# Mutating a nanobody against General transcription factor II-I repeat domain-containing protein 2

The target, General transcription factor II-I repeat domain-containing protein 2 from Aphidinae: MDLAFLVDITTHLNELNVRLQGKNQLISNMFQIITAFELKLKLWQSQVKVNNFMYFPVLAEYNPKNNEEYASLILVLINEFETRFQDFRKNSQLLAIFATPFSVDITAVENKFQVECIELQSSDRYSTQRKIQTVIFIRFL

The starting nanobody, numbered sequentially along its chain: DVQLVESGGGLVQPGGSLRLSCAASESILRLYVIAWYRQGPGEQRELVAVIDTEDDIMYADSVKGRFTISRDNAKNMVYLLMSNLRPEDTAVYYCNRGTYEPWGQGTQVTVSS

Here is the predicted structure of the unmutated complex.
Amino acid sequence: MDLAFLVDITTHLNELNVRLQGKNQLISNMFQIITAFELKLKLWQSQVKVNNFMYFPVLAEYNPKNNEEYASLILVLINEFETRFQDFRKNSQLLAIFATPFSVDITAVENKFQVECIELQSSDRYSTQRKIQTVIFIRFL
Amino acid sequence: DVQLVESGGGLVQPGGSLRLSCAASESILRLYVIAWYRQGPGEQRELVAVIDTEDDIMYADSVKGRFTISRDNAKNMVYLLMSNLRPEDTAVYYCNRGTYEPWGQGTQVTVSS
Repeated sequence: MDLAFLVDITTHLNELNVRLQGKNQLISNMFQIITAFELKLKLWQSQVKVNNFMYFPVLAEYNPKNNEEYASLILVLINEFETRFQDFRKNSQLLAIFATPFSVDITAVENKFQVECIELQSSDRYSTQRKIQTVIFIRFL
Repeated sequence: DVQLVESGGGLVQPGGSLRLSCAASESILRLYVIAWYRQGPGEQRELVAVIDTEDDIMYADSVKGRFTISRDNAKNMVYLLMSNLRPEDTAVYYCNRGTYEPWGQGTQVTVSS
């Protein structure tokens, strides 16, 4: 049963990852994709609380009796997601990398992103710039 | 940044219907995930319905089959059509672009005989 739950959760996370890696993805679309997923987690939790495993079909095959345990695990994911997403929105330096990438003061950026920012500012191809921005966004999450 | 404005609430008898509206003056709503929430007396705010930027829709089980969320891009509006209303649907209803924006004033829905 725990493995089955992990499969269903991983399936949802893989779908999120595919949407985030979409061709020509704008950062504003990435925020909306993340927001939609966070809200889906909340609805999935409420469904599991009332023994509705429509979105956990592998788990449902085992006729689980401990639905509150799985609802609690989803709540942990919700809280982690909200914390990381709120931190990203509050980090004006990271948002500047995506909005005004050529105006960002690299020395003000967190050390773990400075190499990517240097590569972004030195690139003359916007497709390469978007790939670097996507990597930074994913690593922040 | 842009606050959404809810409207369309009112007093209705059980079994009745209402359509709530979600509007923005300076946002193009088709670019955002829009969610409806409700908060009953003494209760926590509850997510009711979600429409994402690709018009994928999801509902809370308590309202599935009775409520319909929709988007009208020409009018820049999102709606929540509530049918077969029950006393437990009594709440202040809010629309939001997720959980991170300030809440509006909401619109009161009261279901009472």

All structures, and the effect of every mutation, are computed predictions rather than measurements.

## 1. Asp52Gln

Asp52Gln gives a large predicted loss against the starting design, the first incumbent. Binder Asp52, in CDR2, forms a salt bridge with target Arg19, whereas the mutant has no reliable binding pose. Glutamine is polar but neutral, so the missing charge is a likely cause.

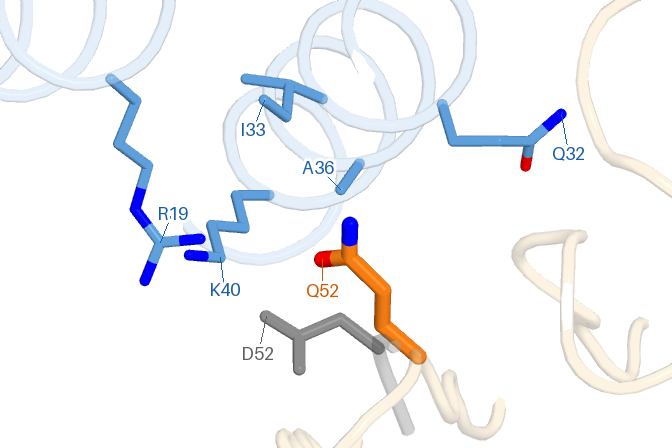
Asp52Gln near target Arg19 and Lys40, with the old side chain in gray, the new one in orange and target residues in blue. In every panel, a dashed line is a polar contact in that particular model; a bond that most other predictions lack is treated as absent in the text.

## 2. Gly98Arg + Thr99Ser

This CDR3 mutant is a much poorer predicted binder. In the incumbent, Gly98 grazes target Thr35 and Leu39, and Thr99 rests against Leu39. The mutant cannot be placed with confidence. Arginine adds bulk and positive charge, while serine removes a methyl group, and either could be responsible.

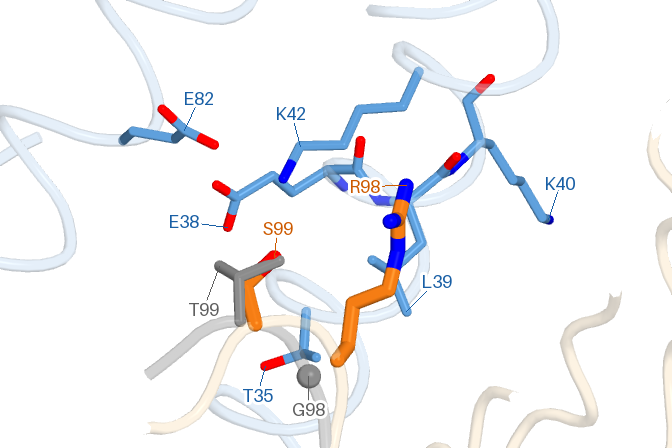
Gly98Arg + Thr99Ser overlaid on the incumbent's pose, near target Thr35, Leu39 and Lys42.

## 3. Val50Ile + Gly98Asp

Val50Ile + Gly98Asp is predicted to be tolerated, with no clear gain, so the incumbent stays. In CDR2, the larger Ile50 keeps valine's contact with target Leu39 and also reaches Leu43. Binder Asp98 only brushes target Phe31 and Arg89, and framework Asp61 gains a hydrogen bond to target Gln47. Added contacts need not improve a design.

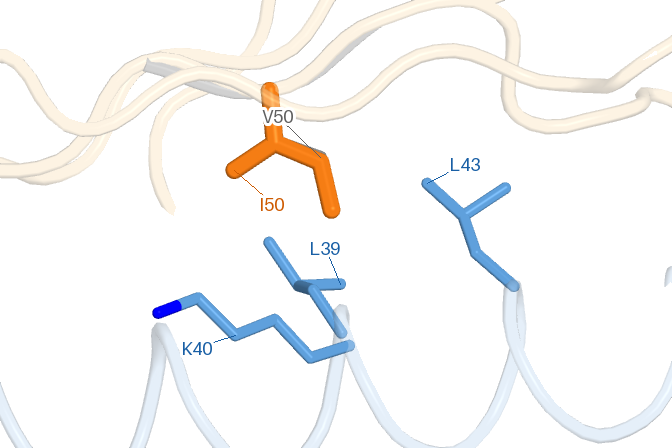
Val50Ile near target Leu39, Lys40 and Leu43, with the old binder overlaid on the new pose.

## 4. Val33Ser

Val33Ser in CDR1 is predicted to be severely damaging. Valine lies against target Gln32, Thr35 and Ala36, and its backbone hydrogen-bonds to Gln32. Serine retains that bond but packs only on Ala36. Although binder Ala35 and Val50 gain contacts with target Leu39 and Leu43, respectively, they apparently cannot replace valine's nonpolar cover of the helix.

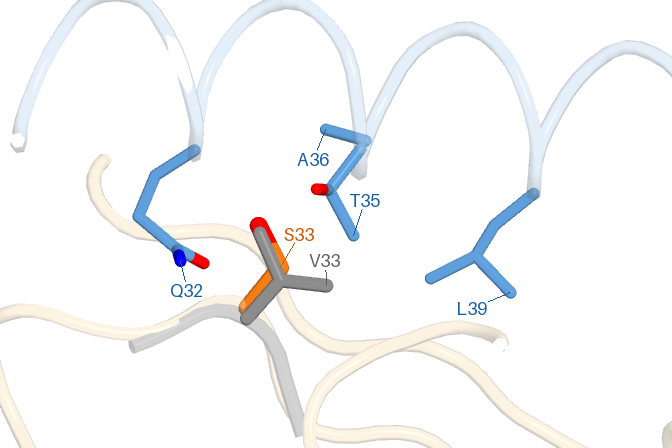
Val33Ser beside target Gln32, Thr35 and Ala36.

## 5. Met58Val + Tyr100Asp

This pair brings a predicted gain and becomes the incumbent. In CDR2, Val58 keeps methionine's contacts with target Lys40, Leu43 and Tyr55 but gives up Trp44. In CDR3, Asp100 exchanges tyrosine's packing on target Phe85, Gln86 and Arg89 for a salt bridge to Arg89.

Elsewhere, binder Asp52 and Asp56 both gain salt bridges to target Lys40, and binder Val50 reaches Leu43. The shorter residue at 58 may let CDR2 settle more favorably, but neither mutation can be credited alone.

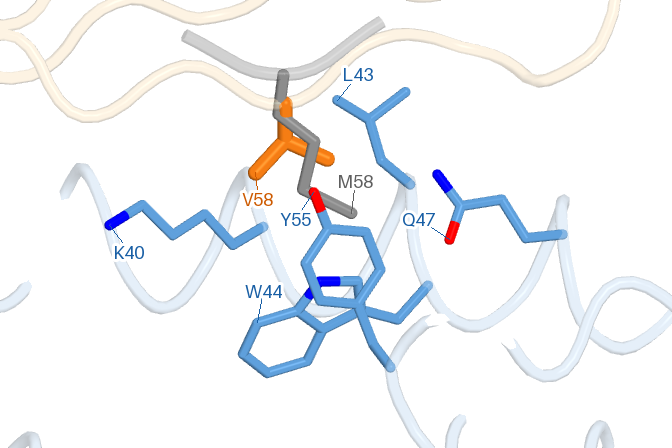
Met58Val among target Lys40, Leu43, Trp44 and Tyr55.

## 6. Asp52Asn

A large predicted loss follows from Asp52Asn. The incumbent's Asp52 pairs with both target Arg19 and Lys40, while the mutant yields no dependable pose. Asparagine has nearly the same size and shape as aspartate, which strongly suggests that the negative charge matters.

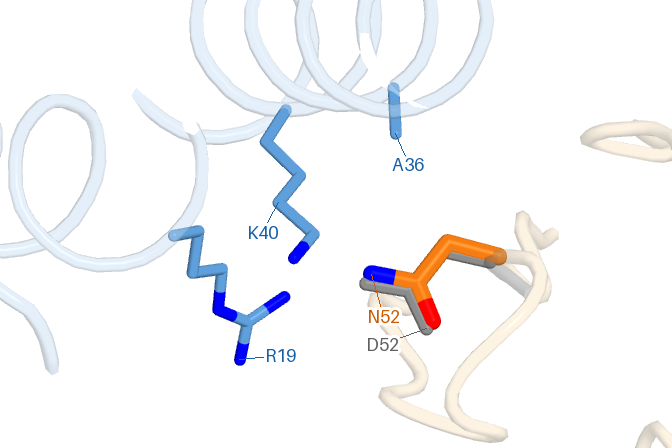
Asp52Asn overlaid on the incumbent's pose, near target Arg19, Ala36 and Lys40.

## 7. Asp52Phe + Thr99Gln

Asp52Phe + Thr99Gln makes a far poorer predicted binder. Phenylalanine cannot reproduce the salt bridges to target Arg19 and Lys40, and the mutant's placement is uncertain. Binder Thr99 only skims target Leu39 and Lys42 in the incumbent, so position 52 is the likelier cause, though the pair does not isolate it.

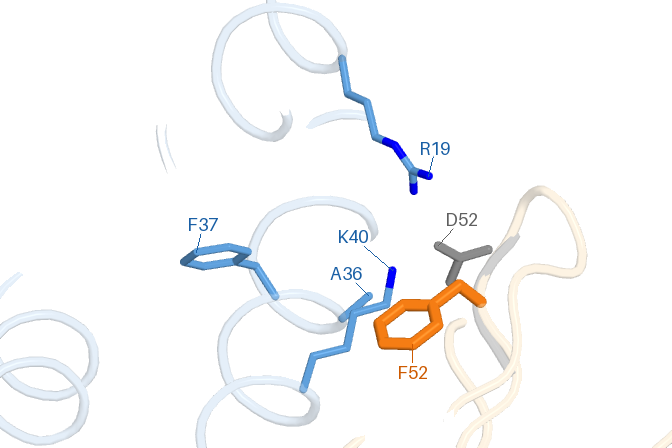
Asp52Phe overlaid on the incumbent's pose, near target Arg19, Phe37 and Lys40.

## 8. Val58Ala

Val58Ala is predicted to be damaging. Valine nestles against target Lys40, Leu43 and Tyr55, whereas alanine makes only glancing contact with the first two. Binder Asp61 also loses its packing on target Asn52. A single methyl group seems too small to fill this site.

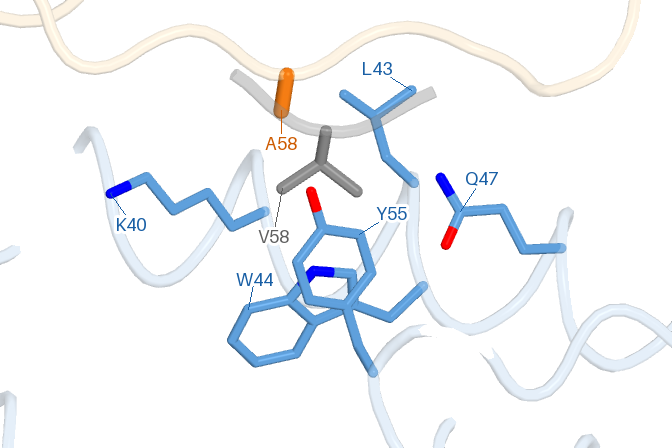
Val58Ala beside target Lys40, Leu43 and Tyr55.

## 9. Asp52Ile

With Asp52Ile, the predicted loss is large. A hydrocarbon side chain replaces the carboxylate that pairs with target Arg19 and Lys40, and no convincing pose emerges. Isoleucine might pack along the lysine's carbon chain, but it offers nothing to either positive charge.

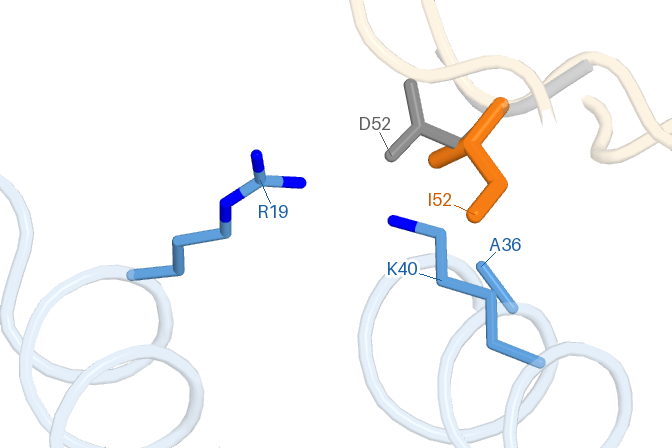
Asp52Ile overlaid on the incumbent's pose, near target Arg19, Ala36 and Lys40.

## 10. Val58His

Val58His is predicted to be highly damaging. Histidine still meets target Lys40 and Tyr55 but loses Leu43, and binder Asp52 and Asp56 both lose their salt bridges to Lys40. The polar ring probably fits this site poorly and disturbs the neighboring charge pairs.

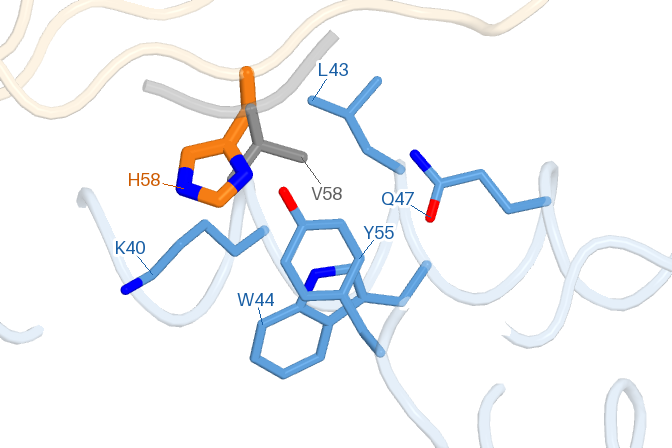
Val58His among target Lys40, Leu43, Trp44 and Tyr55.

## 11. Asp52Trp

The Asp52Trp mutant is a much poorer predicted binder. Where aspartate bridges target Arg19 and Lys40, tryptophan leaves the complex without a trustworthy pose. Its bulk may contribute, but the much smaller asparagine also fares badly, so loss of charge is the simplest shared explanation.

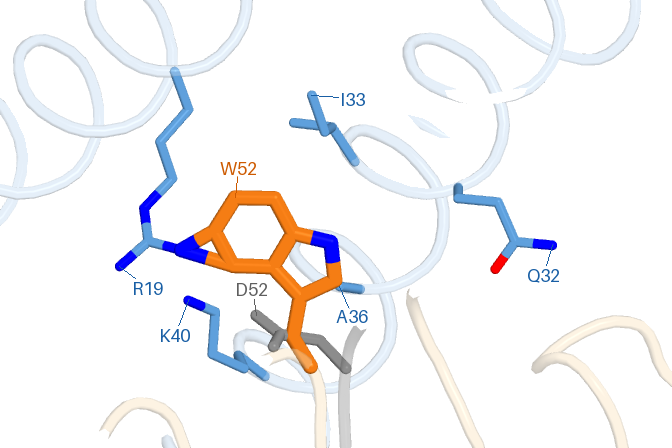
Asp52Trp near target Arg19, Ala36 and Lys40.

## 12. Asp56Gln + Ile57Phe

These adjacent CDR2 mutations produce a predicted loss. Binder Asp56 forms salt bridges with target Arg19 and Lys40, but glutamine only brushes Lys40. Position 57 has marginal contact with target Tyr55 before and after, and binder Asp61 no longer packs on target Asn52. The lost charge is a plausible cause, although the phenylalanine may contribute.

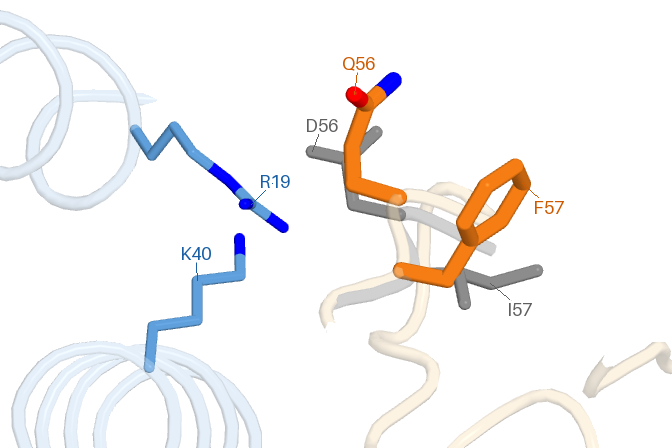
Asp56Gln + Ile57Phe with target Arg19 and Lys40.

## 13. Tyr32Gln

Tyr32Gln is predicted to be tolerated, making little difference, and is not carried forward. The binder's CDR1 tyrosine lies against target Gln32, a contact that becomes faint with the new side chain. The aromatic ring therefore seems to contribute little.

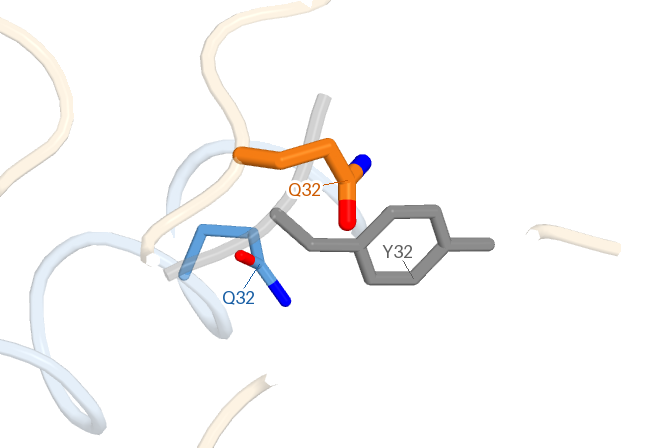
Binder mutation Tyr32Gln beside target Gln32.

## 14. Asp100Gly

Asp100Gly is predicted to be advantageous, and the mutant becomes the incumbent. The salt bridge from binder Asp100 to target Arg89 disappears, and glycine has no persistent contact with the target. The contacts do not explain the gain. Glycine may allow CDR3 a more favorable conformation, but in any case this salt bridge appears dispensable.

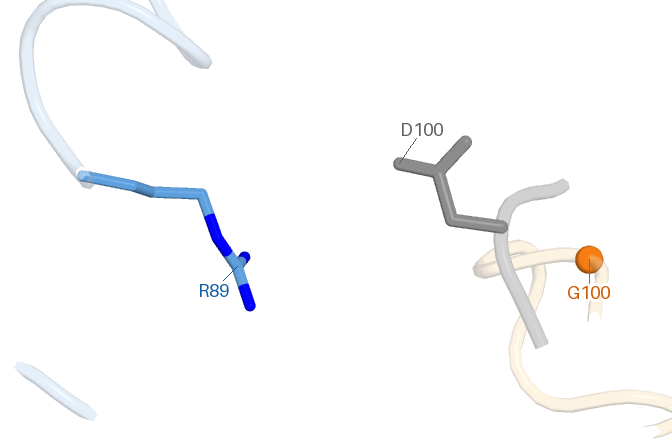
Asp100Gly near target Arg89.

## 15. Val58Asp + Thr99Asp

Together, Val58Asp + Thr99Asp cause a large predicted loss. Binder Asp58 touches target Leu43 and Tyr55 and hydrogen-bonds to Trp44, but loses valine's packing on Lys40. Position 99 has no lasting target contact in either design. Placing a charge against a largely nonpolar patch may cost more than the hydrogen bond returns, though an indirect effect of Asp99 remains possible.

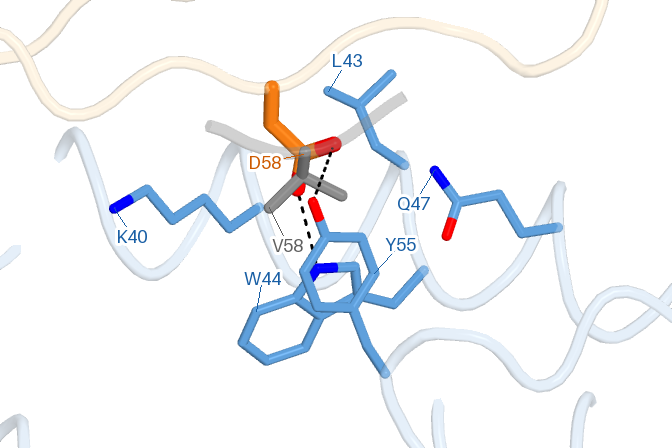
Val58Asp among target Lys40, Leu43, Trp44 and Tyr55.

## 16. Leu31Ser + Val58Ile

Leu31Ser + Val58Ile is a poorer predicted binder than the incumbent. In CDR1, leucine and serine alike only graze target Gln32. Binder Ile58 retains valine's contacts and adds target Trp44, as methionine did. The contacts give no clear reason for the loss: isoleucine may be slightly too large, or serine may alter the CDR1 loop.

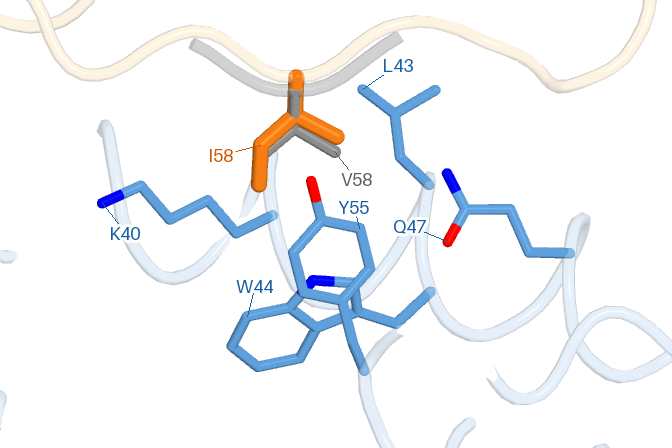
Val58Ile among target Lys40, Leu43, Trp44 and Tyr55.

## 17. Tyr32Gln + Asp56Trp

This combination is predicted to be severely damaging. In the incumbent, binder Tyr32 has little contact with target Gln32, while Asp56 pairs with Arg19 and Lys40. The mutant has no well-defined pose. Because Tyr32Gln alone was tolerated in the previous incumbent, the likelier cause is Asp56Trp, which replaces a charge with a bulky ring.

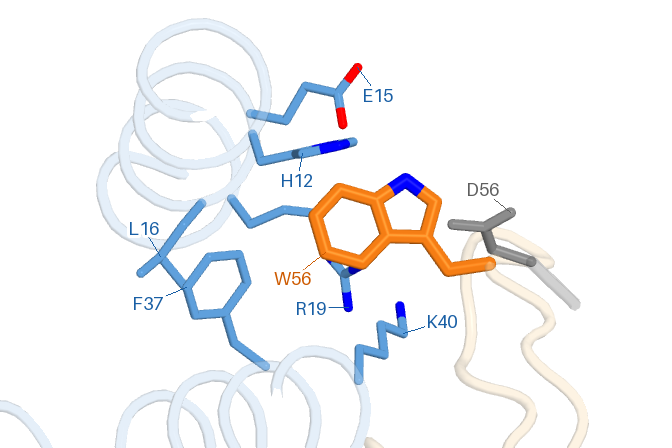
Asp56Trp near target Leu16, Arg19, Phe37 and Lys40.

## What the predictions favor

The best design is the mutant from trial 14, which differs from the start by Met58Val + Tyr100Gly. It is a better predicted binder than the starting design, with a moderately confident interface.

Its sequence: DVQLVESGGGLVQPGGSLRLSCAASESILRLYVIAWYRQGPGEQRELVAVIDTEDDIVYADSVKGRFTISRDNAKNMVYLLMSNLRPEDTAVYYCNRGTGEPWGQGTQVTVSS

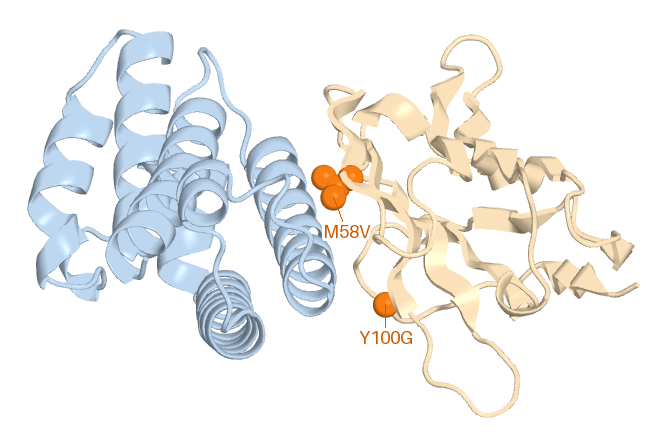
The final complex, with the target in pale blue, the binder in pale orange and the side chains that differ from the start as orange spheres.

Above all, the predictions favor an acidic CDR2 facing target Arg19 and Lys40. Binder Asp52 and Asp56 pair with both, and Glu54 adds a salt bridge to Arg19. Every replacement tried at 52 or 56 removes the charge and comes with a predicted loss, with the clearest evidence at 52.

Around this cluster, the target appears to want compact nonpolar side chains. Binder Val33 covers target Gln32 and Ala36 and makes a backbone hydrogen bond to Gln32, while Val58 fits against Lys40, Leu43 and Tyr55. Binder Leu47 and Val50 cover target Leu39 and Leu43. Binder Tyr59 and Asp61 add hydrogen bonds to target Gln47 and Asn52, respectively, though neither position was varied.

The binder's Tyr32 seems replaceable, and at 100 glycine is preferred to aspartate despite the lost salt bridge. The predictions argue against neutral residues at 52 and probably 56, serine at 33, and very small or polar side chains at 58, where even a larger nonpolar residue shows no advantage over valine.